# Fitting a minibinder to a Listeria DNA repair protein

The binder covers a strip of the surface of methylated-DNA--protein-cysteine methyltransferase from Listeria. At one end is a helix carrying both charged and nonpolar side chains. A largely hydrophobic loop runs through the middle, and an acidic loop lies at the other end.

Target sequence: MLKQTSDSPVGTLFIIIEDAHITKISYDEPTNWEILAGEKGEIAIYQQLLEQLAGYFEGEREVFDLPIFLQGTPFQQRVWQALSEIPYGVVVSYKDIAIAAGSPKAVQAVGQANRANPIPILIPCHRCVKSDGALGGYNGADIDKKQYLLALEKGLRLS

Starting binder, 64 residues: MTDEDRELLAEFLKADAKRTELRDKLLDENGDATPKDQEEFAEAFRAFLELGRRRRRRRRRRRR

All structures and binding changes described here are computed, not measured, and may be mistaken.

The binder has two helices joined by a loop. From its first helix, R19, R23, L26 and L27 meet the target's K95, D96 and I99. Its second helix lays F41, F45, F48 and L49 along the target from I99 to P87, then extends an arginine-rich tail toward the target's E60 and E62. Every swap is made in the binder, and each candidate is built from and compared with the current lead, initially the starting design.

## The second helix and the loop around P87

D32N/L49A/R53Q is predicted to bind more weakly than the starting design. In the lead, the binder's L49 rests against the target's E85 and P87, while its R53 lies on P87 and hydrogen-bonds to the E85 backbone. Its D32 only grazes the target's K105. Shortening both helix residues could uncover the proline, but the candidate cannot be placed reliably on the target, so its new contacts are unknown.

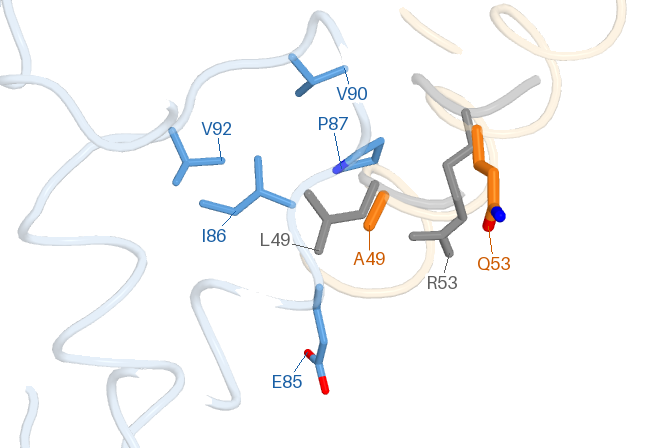
L49A and R53Q near the target's E85, P87 and V90, with old side chains gray, new ones orange and target residues blue. These views use one predicted model apiece and draw its polar contacts as dashes; the discussion ignores those that don't recur across predictions.

G31K/F41E/R56Q is also predicted to weaken binding, and its position on the target is uncertain. The binder's F41 had covered the target's D96 and I99, and a glutamate there would bring like charges together. R56Q alters the residue meeting the target's Y88 and E153 backbone, while G31K adds positive charge near the target's K105. Any of these could contribute.

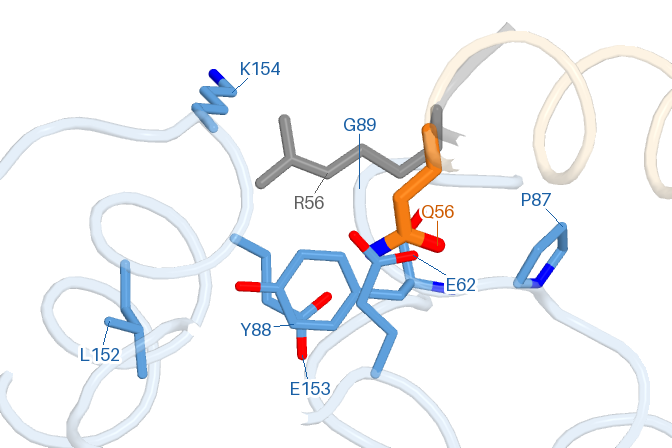
R56Q, laid onto the earlier design's pose, near the target's E62, Y88 and E153.

With Q38S/L49I, predicted binding is again weaker, and no dependable arrangement emerges. The binder's Q38 had only brushed the target's P104, so L49I is the likelier cause. Isoleucine is as large as leucine but branches closer to the backbone, which may spoil the fit against the target's E85 and P87. The starting design remains the lead.

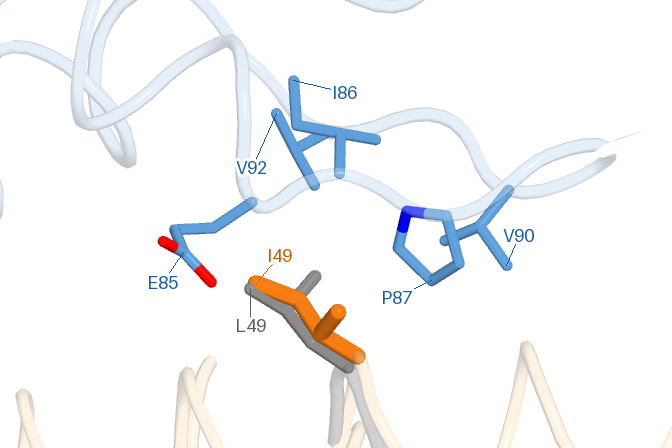
L49I, laid onto the earlier design's pose, beside the target's E85, P87 and V92.

## Around the target's D96

R19K is predicted to bind far more tightly and becomes the current lead. Both arginine and lysine lie against the target's D96 and form a salt bridge with it, so the contacts do not explain the gain. Lysine's smaller charged tip may fit more easily beside the binder's R23, which engages the same aspartate.

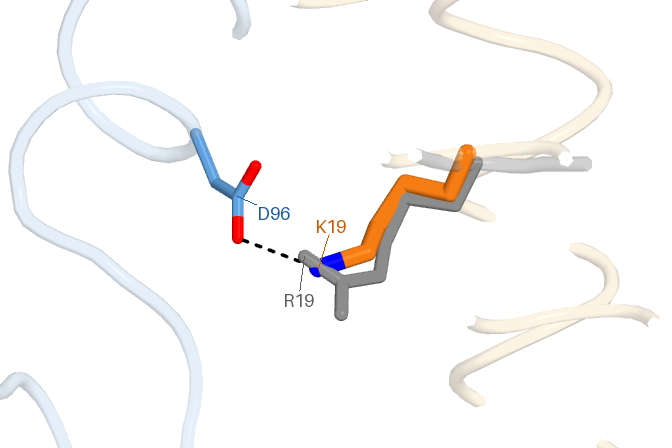
R19K beside the target's D96.

R23N/N30I is predicted to bind much worse and is set aside. The binder's R23 hydrogen-bonds to the target's S93, pairs with D96 and runs alongside K95 and I99, whereas its N30 has no lasting partner. Short, neutral asparagine cannot supply arginine's reach or charge. That is a plausible cause, although the new complex is too uncertain to inspect.

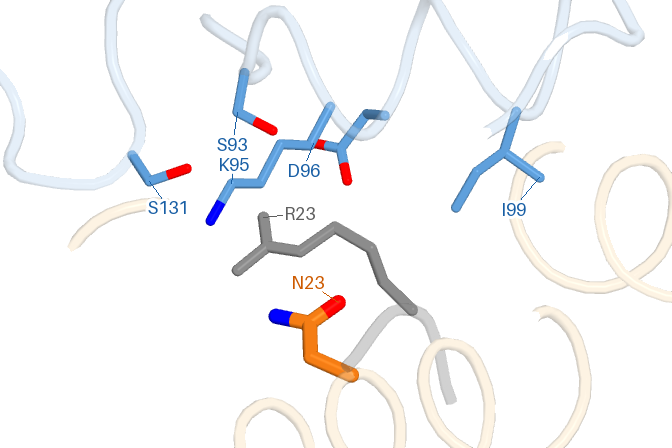
R23N, laid onto the earlier design's pose, among the target's S93, K95, D96 and I99.

For N30R/F41L, predicted binding is much weaker, with no trustworthy placement. Leucine keeps binder position 41 hydrophobic but lacks the broad ring that covered the target's D96 and I99. Position 30 makes no consistent contact in the lead, yet replacing it could disturb the binder's own loop, so the two effects cannot be separated.

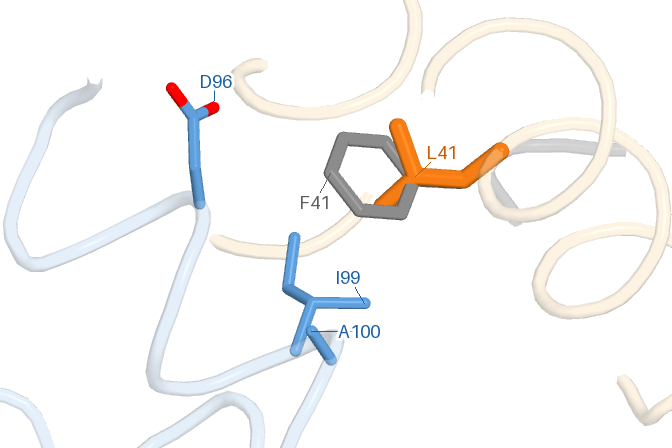
F41L, laid onto the earlier design's pose, over the target's D96, I99 and A100.

## The rim and the center of the interface

D37Q/R63N is predicted to strengthen binding, and both swaps join K19 in the current lead. Neither position holds a persistent contact with the target before or after, leaving the result unexplained by the interface. Glutamine generally suits a helix better than aspartate does, so an effect on the binder's own structure is possible.

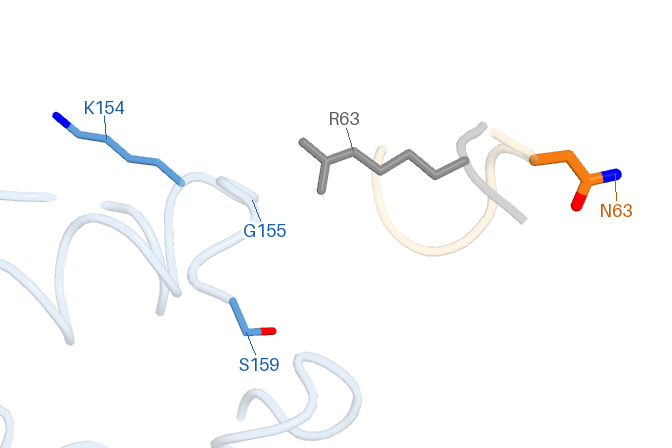
R63N near the target's K154, G155 and S159.

L26M/F41H/F48L is predicted to bind far more weakly. It changes much of the hydrophobic face at once: the binder's L26 against the target's I99 and P104, F41 against D96 and I99, and F48 against V90. Histidine is more polar than phenylalanine and leucine is smaller, so poorer nonpolar cover is a reasonable inference. No reliable complex is available to check it.

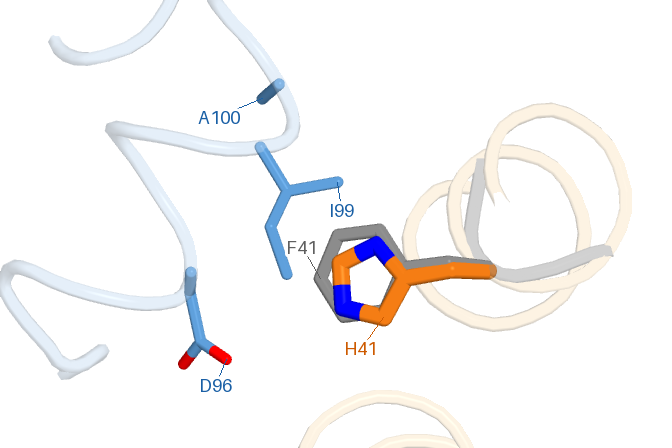
F41H, laid onto the earlier design's pose, beside the target's D96, I99 and A100.

F12Y/R60L leaves predicted binding about the same, and the lead stands. The new tyrosine just reaches the target's V90. At binder position 60, a hydrogen bond to the target's E60 backbone gives way to leucine lying against E62, which the binder's R56 now touches too. The tail appears able to trade one contact for another.

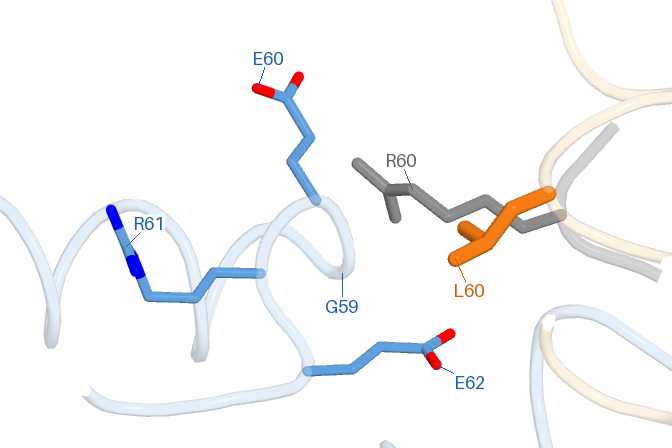
R60L beside the target's G59, E60, R61 and E62.

R23K/R56Y/R60W is predicted to weaken binding greatly. The binder's K23 keeps the hydrogen bond to the target's S93 and the salt bridge to D96, but no longer lies snugly against that aspartate. Close contacts also vanish between binder K19 and target D96, binder L26 and target P104, and binder L27 and target I99.

In the tail, Y56 meets the target's E62 and Y88, while W60 rests on the target's E60 without the former backbone hydrogen bond. The first helix seems to have loosened, but either the lysine or the bulky rings could be responsible.

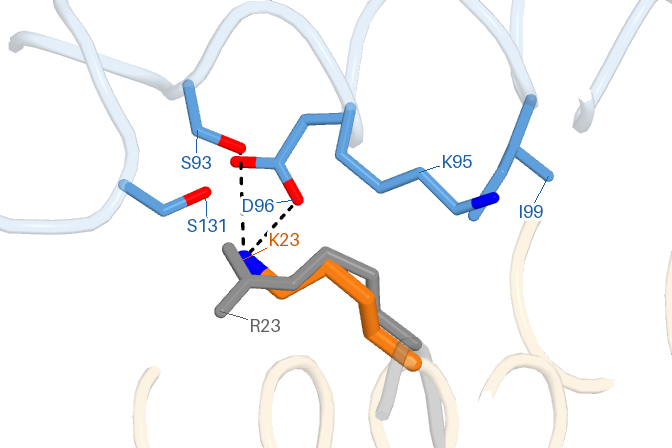
R23K among the target's S93, K95, D96 and I99.

L49A alone is predicted to bind much more weakly, and the binder no longer has a well-defined position. Here a single swap accounts for the loss. Alanine's methyl group is probably too short to cover the target's E85 and P87 as leucine does. Together with the earlier isoleucine candidate, this suggests that both size and shape count.

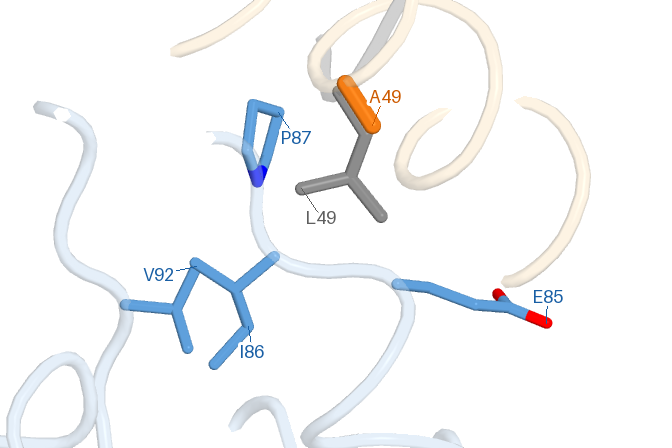
L49A facing the target's E85, I86, P87 and V92.

## The first helix and the tail

With L27M/R55V, predicted binding is essentially unchanged, so neither swap is kept. Methionine meets the same target residues as leucine: K95, I99 and P104. Valine at binder position 55 adds a nonpolar contact with the target's L156 where arginine had no regular partner, but the candidate shows no net benefit.

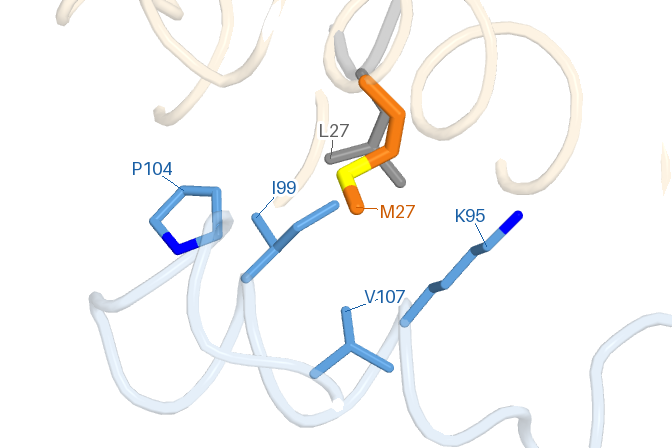
L27M against the target's K95, I99 and P104.

F12Y/R59A/N63R is predicted to bind better and becomes the current lead. The contacts change little: the binder's Y12 skims the target's V90, its restored R63 skims the target's G59, and binder position 59 stays unengaged. F12Y previously appeared in a neutral candidate, and removing R63 was part of an improved one. Helix-favoring A59 may help, but no single swap can be credited.

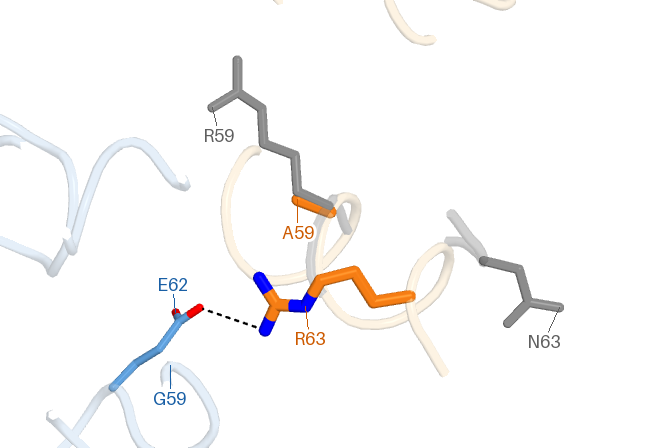
N63R and R59A near the target's G59 and E62.

R23L/L27M is predicted to bind far worse. The binder's L23 still touches the target's K95 and I99, but it cannot hydrogen-bond to S93 or form a salt bridge with D96. The binder shifts on the surface, and its M27 retains only the target's K95. Since methionine was tolerated in an earlier candidate, suspicion falls on the loss of arginine.

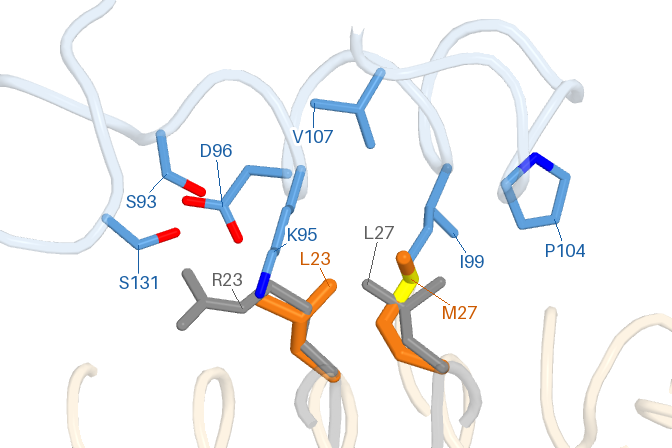
R23L and L27M near the target's S93, K95, D96, I99 and P104.

L27M by itself makes no appreciable difference to predicted binding and is not adopted. With the binder's R23 present, methionine reaches the target's K95, I99 and P104 just as leucine does. This points to R23L as the source of the preceding loss, and suggests that the arginine's polar contacts hold the first helix in place.

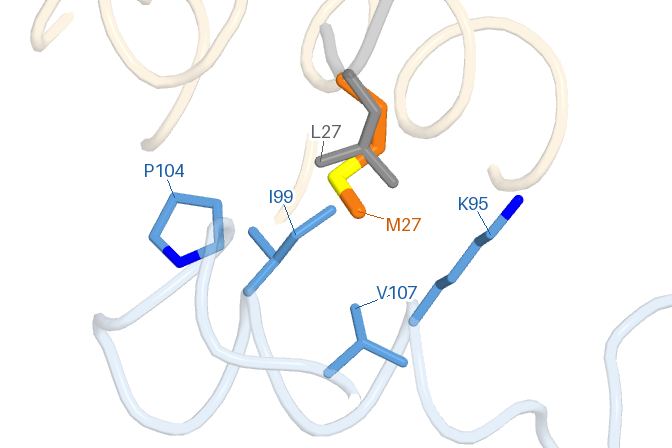
L27M alone beside the target's K95, I99, P104 and V107.

## The edges of the binding surface

R46Q is predicted to bind about as tightly as the lead, which is retained. Glutamine forms a hydrogen bond with the target's E85 where arginine had no stable contact. A surface hydrogen bond often replaces an equally good one to water, which may be why this one adds so little.

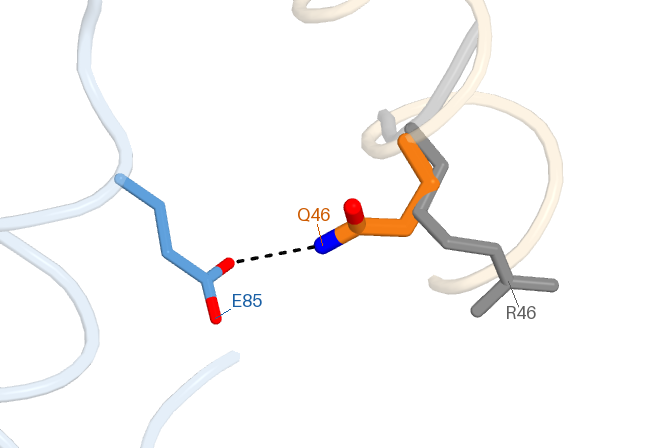
R46Q beside the target's E85.

Predicted binding falls to a much weaker level with Y12L/K19R/D32W, and the candidate cannot be positioned with confidence. It reverses the favorable lysine swap at the target's D96, replaces the tyrosine near V90, and removes a salt bridge that the binder's D32 now makes with the target's K105. The result agrees with a preference for K19, without isolating it.

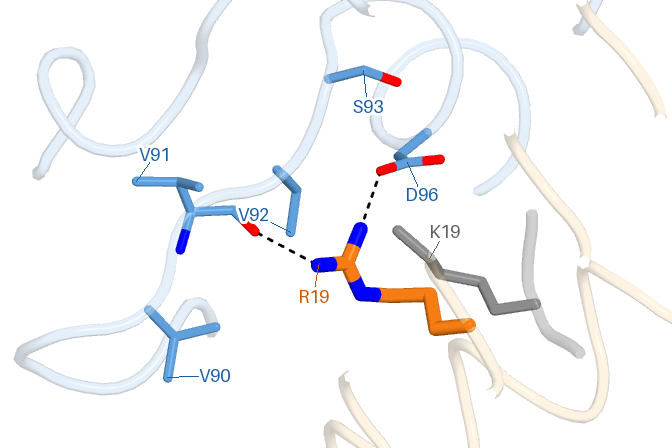
K19R near the target's V92, S93 and D96.

L26I/R56S is predicted to bind more tightly, and both swaps are kept. Isoleucine preserves the contacts with the target's I99 and P104. Serine gives up arginine's salt bridge with the target's E62 and its contact along Y88, hydrogen-bonding to the Y88 backbone instead.

Other binder residues adjust: R57 pairs with the target's E62, R60 bonds to the target's G59 backbone, and F41 reaches the target's A100, while R53 loses its bond to the E85 backbone. A small residue at 56 may let the helix settle closer, though the isoleucine could equally contribute.

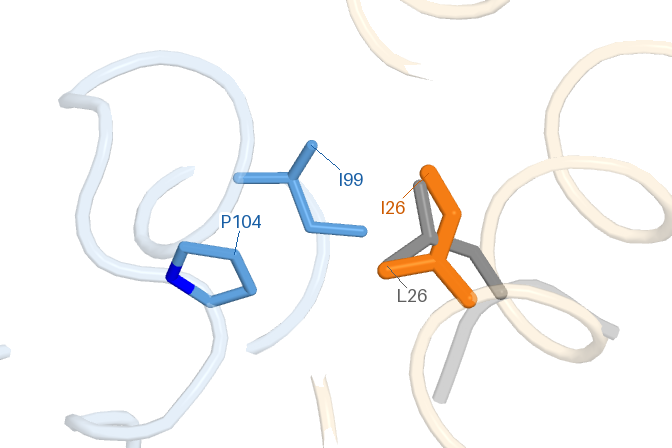
L26I against the target's I99 and P104.

## What this surface asks of a binder

That candidate is the best overall, with a confidently modelled interface and far stronger predicted binding than the start. It carries F12Y, R19K, L26I, D37Q, R56S and R59A, with position 63 back to arginine.

Final sequence: MTDEDRELLAEYLKADAKKTELRDKILDENGDATPKQQEEFAEAFRAFLELGRRRSRRARRRRR

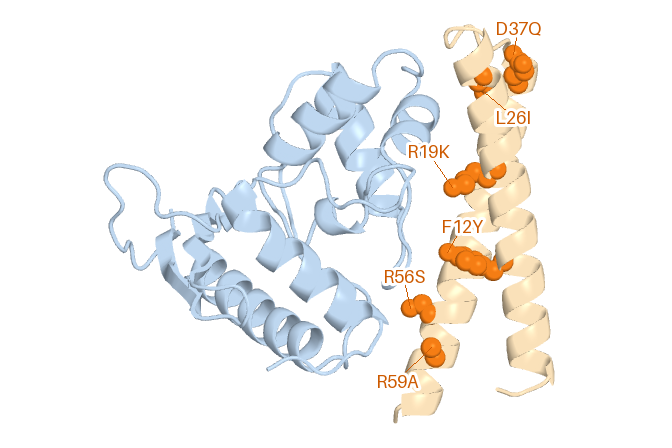
The whole final complex, with the target pale blue, the binder pale orange and side chains that differ from the start as orange spheres.

The predictions favor two positive binder residues at the target's D96: lysine at 19, and arginine at 23, which also bonds to S93. They favor leucine at binder position 49 over the target's E85 and P87. The choices at these positions have the clearest support.

Around them, the favored designs present a continuous hydrophobic face. Aliphatic residues at binder positions 26 and 27 cover the target's I99 and P104, with leucine or methionine acceptable at 27. Phenylalanines at 41, 45 and 48 span the target from A100 to V90. Every candidate lacking F41 fares worse, though always with other swaps present, and F45 is never varied.

The tail appears more adaptable. The best design places serine at 56 against the target's Y88 backbone and uses arginines at 57, 60 and 64 to pair with the target's E60 and E62. The predictions argue against shrinking L49, replacing R23 or giving up the ring at F41, and against expecting an extra contact at the rim to make up for a poorer fit at the center.